Reading an antibody interface on a DUF4242 domain-containing protein

The starting design is an antibody Fv set against two helices and the neighboring loops of its target, a DUF4242 domain-containing protein.

Target sequence: MAKYLIIHALPAPVPMAQAEAVAKTAKSHSSADAYWVSSWVQLDDKGDVAKILCEWDAKDAAVLKNLLEAMKNAFPNFPVDGPYPMKKVDGESYR

Starting design: VH: QVQLVQSGAEVKKPGASVKVSCKASGYTNIFQGMHWVRQAPGQGLEWMGYIVIYDGGTKYNEKFKGKATMTSDTSASTAYMELSSLRSDDTAVYYCARIGFGILGFAYWGQGTTVTVSS VL: DIVMTQSPSTLSASVGDRVTITCKASQSVSNNLAWYQQKPGKAPKLLISDASTLQSGVPSRFSGSGSGTEFTLTISSLQPDDFATYFCQQYYSAPLTFGQGTKLEIK

Predicted structure:
Amino acid sequence: MAKYLIIHALPAPVPMAQAEAVAKTAKSHSSADAYWVSSWVQLDDKGDVAKILCEWDAKDAAVLKNLLEAMKNAFPNFPVDGPYPMKKVDGESYR
Amino acid sequence: QVQLVQSGAEVKKPGASVKVSCKASGYTNIFQGMHWVRQAPGQGLEWMGYIVIYDGGTKYNEKFKGKATMTSDTSASTAYMELSSLRSDDTAVYYCARIGFGILGFAYWGQGTTVTVSS
Amino acid sequence: DIVMTQSPSTLSASVGDRVTITCKASQSVSNNLAWYQQKPGKAPKLLISDASTLQSGVPSRFSGSGSGTEFTLTISSLQPDDFATYFCQQYYSAPLTFGQGTKLEIK
């Protein structure tokens, strides 16, 4: 399994509940071959969602792209940038 | 409490056009599309495409490009589908449909709008 | 386009019978498959999503199985309310496509 980043840069900030519907659908369609691990959510001054950075584990980028295509049909204007290959670097390993 | 309410039945002559509406109430998600599905008499279901009510973005099944035009009114939470240059084989029930919360199947359907094209 | 083929096209059965309906996809759709019930003059009703997830309010006698290209809807003990037409539908890739339907009739 390799690690990937997917970025959702929203054209305008939205309430968290709107993003949560997409997240729940993405989680329920995670599999052994493409699995949503966690996300960082960038908030604006009001606490609305502006950008989401999603950590995925996947067999390869093609498997993850196929899952994202199915999600695109359900949530057509939810922007998707990636997947980008990732390597985790732990700051504690440089002590 | 999601409800999809469609406009009433229509009878049209060949060559005319018709505009079907679908008003959504209850929970809505600004990222979802409103899907259109047709069913000719005694036939199966055909996906026609979707429109995102929030921004008017569309995707058409290629089979229906040039026949169907989807539009929306965000303030009224309403999707429209116009069928142009009607022929007898456009006679069908036209449904609007949406996915459910946390699932990708169509959990919510309008009641259907029967369009009859007769000469 | 992904072609969804159901079998049988028509099925005659009696109250209390166990029935199965199959749906075959022309290419893999993973688990991105739904089953619907439709009665005359009514909109389709979602029974099962993601191949096997039973929808709220659907009786437990309905079950779904399969992945990839082959899927099965099973009704373990038919009730009078179950005589209807059943459709499978893939949502893996646009255009979204339905099977041709299976009409379940009283014997």

Binder residues carry H: or L: for the heavy or light chain, and target residues have no prefix. Numbering runs sequentially along each chain, not by an antibody scheme. However plausible they look, all structures and binding effects here are computed, not measured.

The heavy chain does most of the touching. Its first binding loop, CDR-H1, hydrogen-bonds to Gln18 and sets H:Phe31 among Leu10, Val14, Phe75 and Phe78. CDR-H2 meets Pro76 and Asn77, while CDR-H3 reaches from Ala21 and His29 on one helix to Ala74 on the other. The light chain contacts His29 and Asn66.

What happens when H:Gly33Tyr in CDR-H1 is paired with H:Tyr50Trp in CDR-H2? The candidate is predicted to bind far worse than the start. The glycine only grazes Ala74 and Pro76, and the original tyrosine rests on Pro76. Enlarging both may crowd this stretch, but the candidate cannot be placed reliably on the target, and neither replacement can be blamed alone.

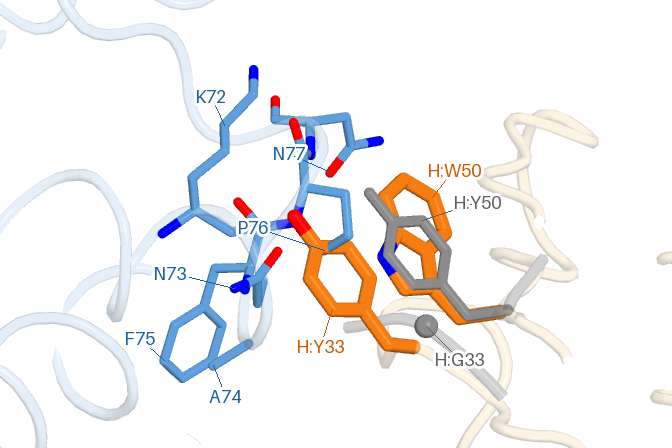
H:Gly33Tyr and H:Tyr50Trp overlaid on the starting pose near Ala74, Phe75 and Pro76, with old side chains gray, new ones orange and target residues blue. Here and below, any dashes link polar atoms that lie close in one sampled model; a bond that most other predictions lack is treated as absent in the text.

How does L:Tyr92Leu in CDR-L3 fare? Predicted affinity is much higher, and this becomes the current lead. The tyrosine lies against Asn66. Leucine keeps that contact, reaches Glu69 and makes a backbone hydrogen bond to Asn73, which L:Leu96 now touches too. The smaller side chain probably lets the loop settle closer to the helix.

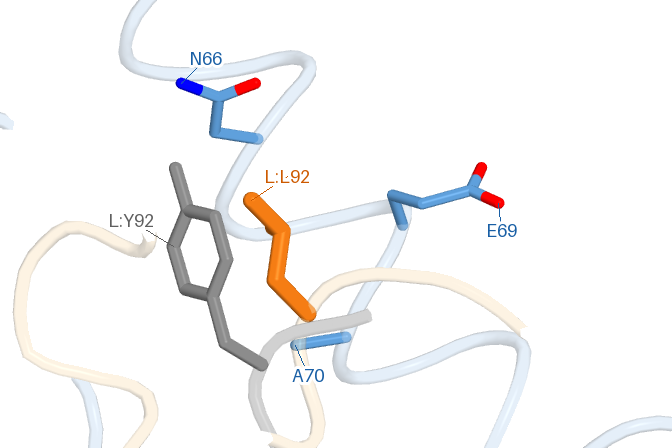
L:Tyr92Leu beside Asn66, Glu69 and Ala70.

What does H:Asp55Leu do in CDR-H2? The modelled interaction gets weaker. Aspartate hydrogen-bonds to Asn77, whereas leucine can only lean against it. The target's amide seems to prefer a polar partner.

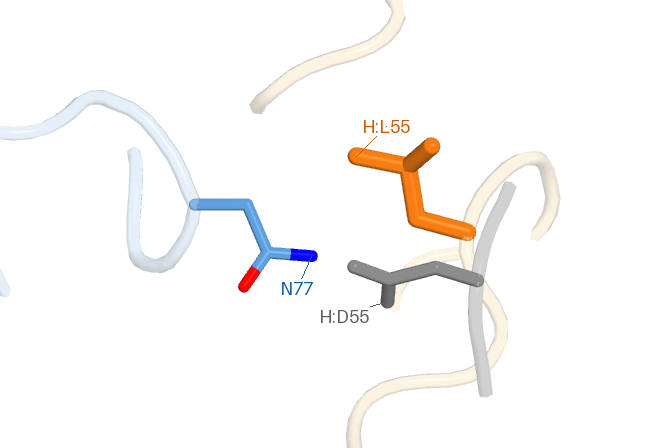
H:Asp55Leu next to Asn77.

And H:Phe101Leu in CDR-H3? Predicted affinity is about the same, so the current lead stays. The ring lies on Ala21 and Lys24, while leucine finds no lasting contact. Those ring contacts apparently contribute little.

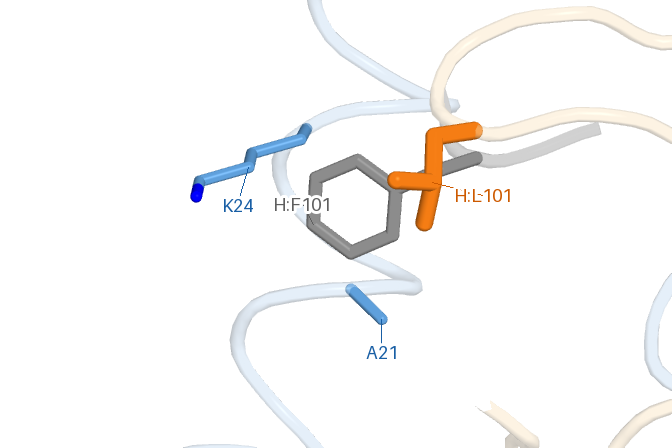
H:Phe101Leu with Ala21 and Lys24.

What comes of L:Asn31Asp in CDR-L1? It is computed to be unfavorable. Asparagine just brushes His29, and aspartate has no stable contact with the target. The replacement adds a negative charge at nearly constant shape, but the contacts do not explain the loss.

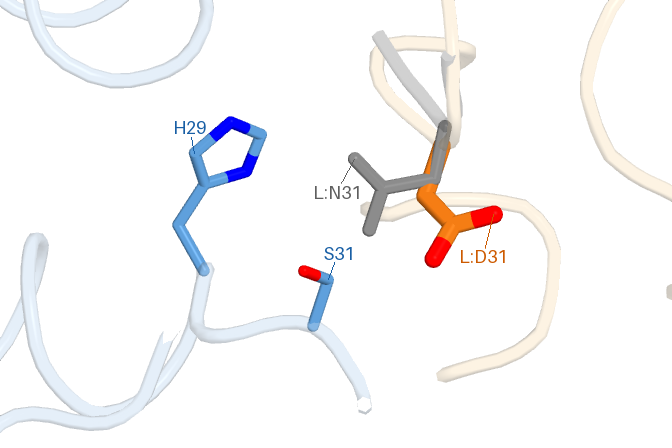
L:Asn31Asp near His29 and Ser31.

How does CDR-H1 respond to H:Ile30Ala? The candidate is predicted to bind worse. The backbone hydrogen bond to Gln18 survives, but isoleucine's packing against Val14 and Gln18 disappears. A methyl group is presumably too short to cover that surface.

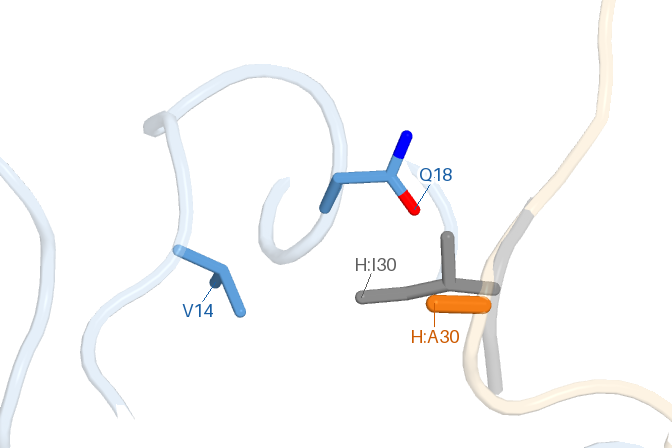
H:Ile30Ala beside Val14 and Gln18.

What about L:Asn32Tyr in CDR-L1? The modelled interaction gets stronger, and the replacement joins the current lead. Asparagine's hydrogen bond to His29 gives way to a ring lying against Asn66, Leu67 and Ala70. Elsewhere, H:Gly33 gains a backbone-to-backbone hydrogen bond with Ala74, and H:Leu104 loses touch with Met71. Covering this partly nonpolar helix face appears to be worth more than the old polar contact.

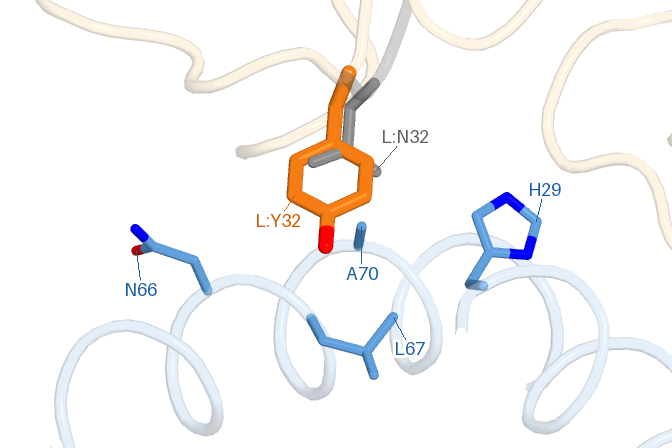
L:Asn32Tyr among His29, Asn66, Leu67 and Ala70.

Back in CDR-H1, what is the effect of H:Phe31Leu? Predicted affinity is lower. Leucine stays against Asn77 and Phe78 and adds a backbone hydrogen bond with Asn77, but gives up Val14, Gln18 and Phe75. The H:Gly33 bond to Ala74 goes too. The smaller side chain likely leaves this hydrophobic pocket underfilled.

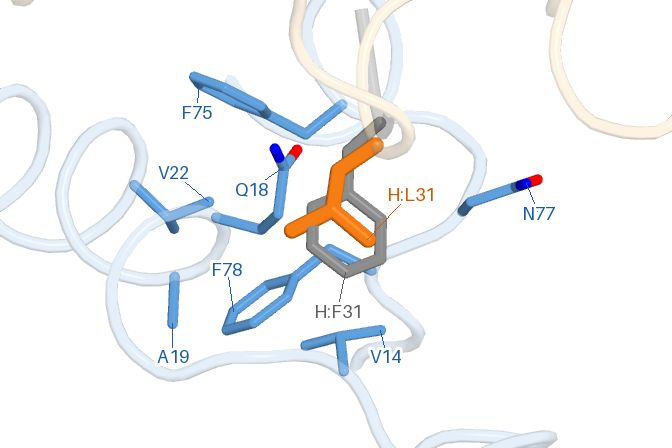
H:Phe31Leu with Val14, Gln18, Phe75, Asn77 and Phe78.

How do H:Leu104Val in CDR-H3 and L:Tyr32Phe behave together? The pair is computed to be strongly unfavorable. Valine keeps His29 but trades Thr25 for Ala74. Phenylalanine retains the tyrosine's contacts and adds His29, while the H:Gly33 bond is lost. Either valine's shorter reach or the missing hydroxyl could matter, and this candidate cannot separate them.

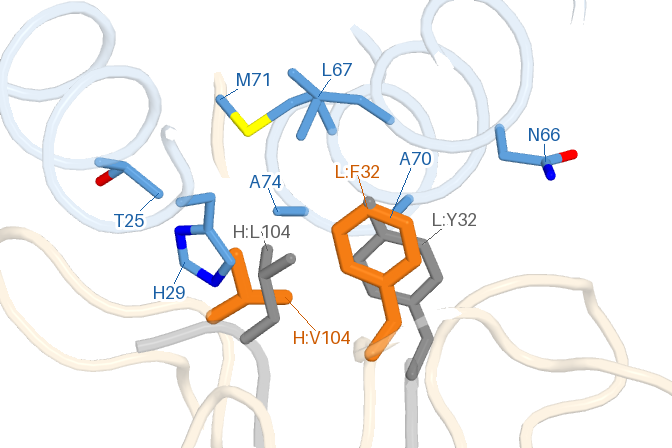
H:Leu104Val and L:Tyr32Phe near Thr25, His29, Asn66, Leu67, Ala70 and Ala74.

What does a flexible side chain do in H:Phe31Met? The modelled interaction weakens. Like leucine, methionine holds Asn77 and Phe78 and bonds to the Asn77 backbone, while Val14, Gln18, Phe75 and the H:Gly33 bond drop away. Being hydrophobic seems insufficient here without the breadth of a ring.

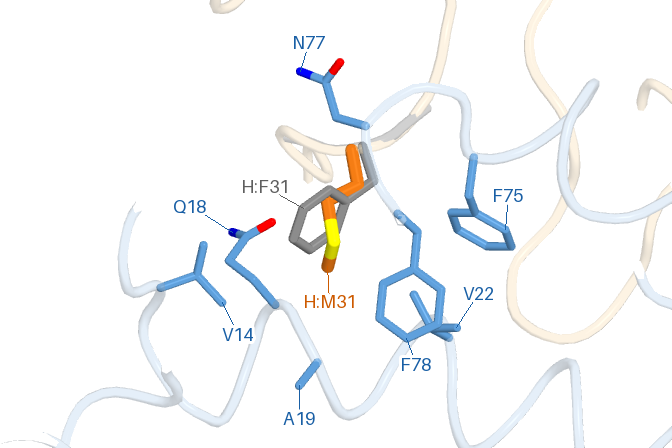
H:Phe31Met among Val14, Gln18, Phe75, Asn77 and Phe78.

What if H:Gln32Glu in CDR-H1 comes with H:Leu104Ile? The candidate is predicted to bind about as well as the current lead and is not carried forward. Glutamate touches Phe75 just as glutamine does. Isoleucine keeps Thr25 and His29 and adds Ala70 and Ala74, though the H:Gly33 bond disappears. Both replacements may be tolerated, or their effects may cancel.

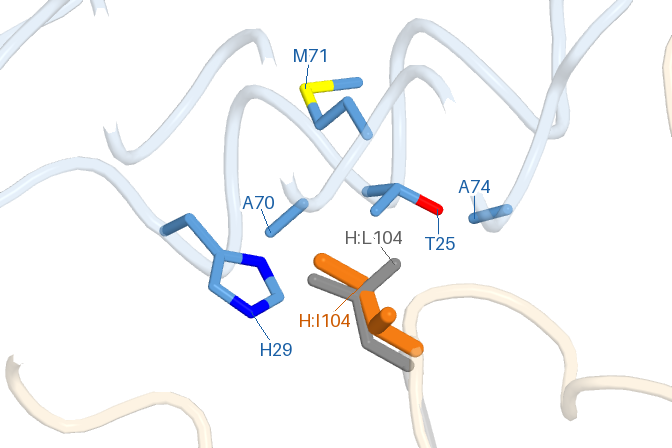
H:Leu104Ile beside Thr25, His29, Ala70 and Ala74.

And H:Leu104Phe together with L:Leu96His in CDR-L3? Predicted affinity is lower. Phenylalanine spreads beyond Thr25 and His29 to Leu67, Ala70, Met71 and Ala74, histidine preserves the Asn73 contact, and the H:Gly33 bond is again lost. A wider footprint need not be a better fit: the ring may be too bulky between the helices, or histidine too polar for its place.

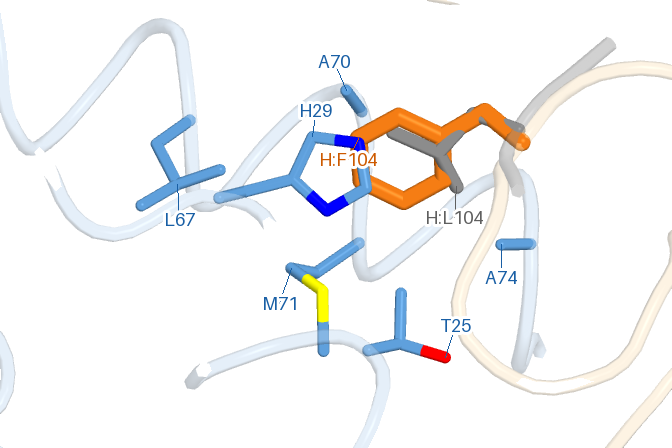
H:Leu104Phe with Thr25, His29, Leu67, Ala70, Met71 and Ala74.

What follows from combining H:Leu104Ile with L:Leu92Tyr? The modelled interaction gets much weaker. Isoleucine holds Thr25 and His29 and adds Ala74. The restored tyrosine only skims Asn66, Ala70 and Asn73, without leucine's backbone hydrogen bond. L:Tyr32 also loses Asn66 and H:Gly33 its bond, although H:Thr28 gains a backbone bond to Gln18. Since isoleucine was tolerated in another pairing and the opposite change at L:92 helped greatly by itself, the tyrosine is the likelier cause.

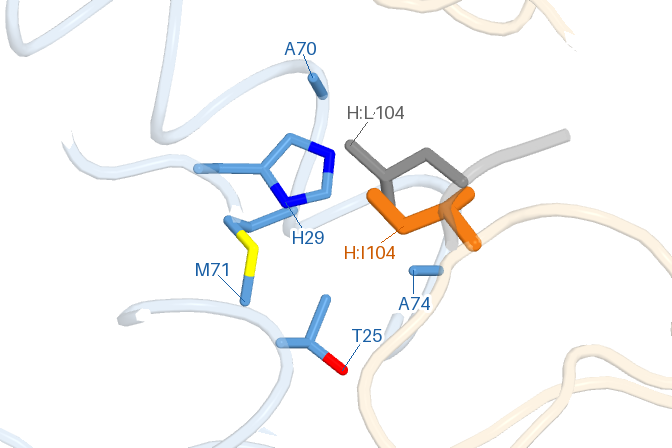
H:Leu104Ile near Thr25, His29 and Ala74.

How does the larger ring of H:Phe31Trp compare? It is computed to be roughly neutral, so phenylalanine stays. Tryptophan keeps the existing contacts and extends to Leu10, Ala19 and Val22. H:Asn29 also meets Phe75, and H:His35 hydrogen-bonds to the Asn73 backbone. The pocket seems to accept either aromatic, though the extra contacts bring no clear predicted gain.

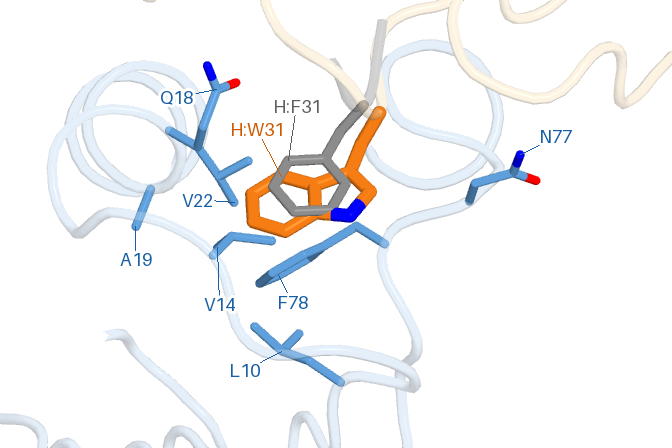
H:Phe31Trp among Leu10, Val14, Gln18, Ala19, Val22 and Phe78.

What do H:Phe101Glu and H:Gly105Ala do to CDR-H3? This candidate is predicted to bind better, and both replacements enter the current lead. Glutamate lets go of Ala21 but stays against Lys24, and the alanine, like the glycine, makes no persistent target contact. H:His35 gains a hydrogen bond to the Asn73 backbone, and H:Leu104 regains Met71. A negative charge may suit Lys24 and alanine may stiffen the loop, but neither is tested alone.

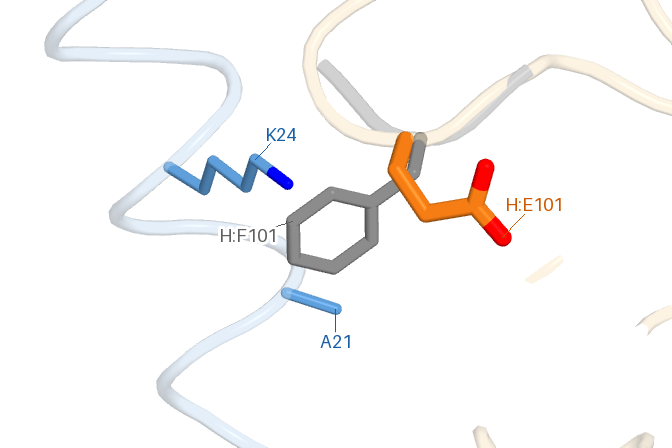
H:Phe101Glu beside Ala21 and Lys24.

What is the result of H:Leu104Lys? It is computed to be unfavorable. Lysine keeps leucine's contacts with Thr25, His29, Ala70 and Met71, adds Ala74 and hydrogen-bonds to His29. H:Phe31 picks up Val22 and a backbone bond with Asn77, but the bonds from H:Gly33 to Ala74 and H:His35 to Asn73 both vanish. Those losses, plus the cost of placing a charge in a largely nonpolar groove, may outweigh the gains.

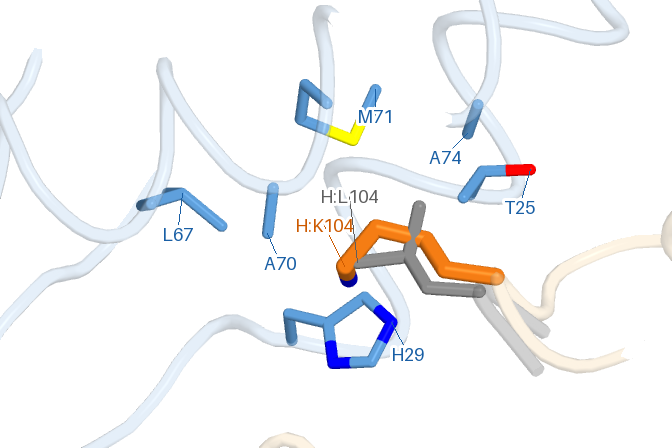
H:Leu104Lys with Thr25, His29, Ala70, Met71 and Ala74.

What happens when L:Asp50Arg reverses a charge in CDR-L2? Predicted affinity hardly moves, and aspartate is retained. Both residues touch His29, but arginine hydrogen-bonds to the Ser28 backbone instead of to His29, and L:Tyr32 gains a bond to the Leu67 backbone. One polar arrangement appears to stand in for the other.

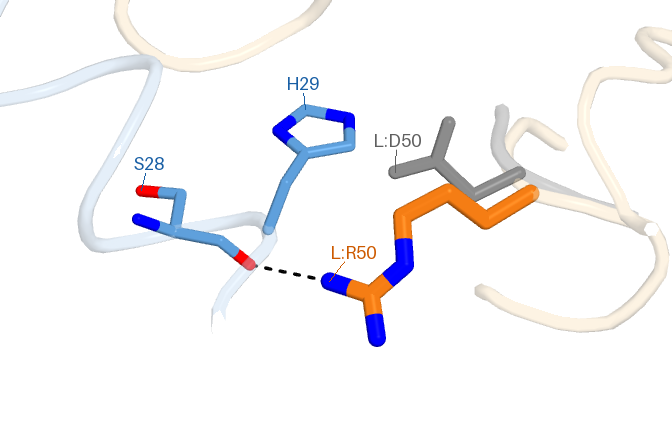
L:Asp50Arg next to Ser28 and His29.

The best design of the series carries L:Tyr92Leu, L:Asn32Tyr, H:Phe101Glu and H:Gly105Ala. It is predicted to bind far better than the start, and its interface is modelled with confidence.

Final design: VH: QVQLVQSGAEVKKPGASVKVSCKASGYTNIFQGMHWVRQAPGQGLEWMGYIVIYDGGTKYNEKFKGKATMTSDTSASTAYMELSSLRSDDTAVYYCARIGEGILAFAYWGQGTTVTVSS VL: DIVMTQSPSTLSASVGDRVTITCKASQSVSNYLAWYQQKPGKAPKLLISDASTLQSGVPSRFSGSGSGTEFTLTISSLQPDDFATYFCQQYLSAPLTFGQGTKLEIK

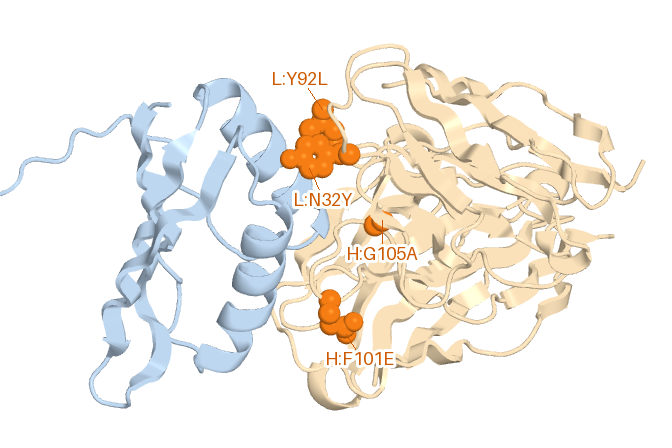
The whole final complex, with the target pale blue, the binder pale orange and the side chains that differ from the start as orange spheres.

So what does this target want from a binder? On the heavy chain, the predictions favor an aromatic ring at H:31 for the pocket around Val14, Phe75 and Phe78, supported by isoleucine at H:30 and a hydrogen-bonding partner for Asn77 at H:55. They favor a medium-sized aliphatic residue such as leucine at H:104, between the helices, and glutamate at H:101 paired with alanine at H:105. On the light chain, they favor leucine at L:92 and tyrosine at L:32, covering the helix from Asn66 to Asn73, while L:50 accepts either aspartate or arginine.

The same predictions argue against tyrosine at L:92, smaller side chains at H:30 or H:31, leucine at H:55, lysine at H:104, aspartate at L:31, and enlarging H:33 and H:50 together. Throughout, they favor side chains whose size and polarity match the local surface over those that simply touch more of it.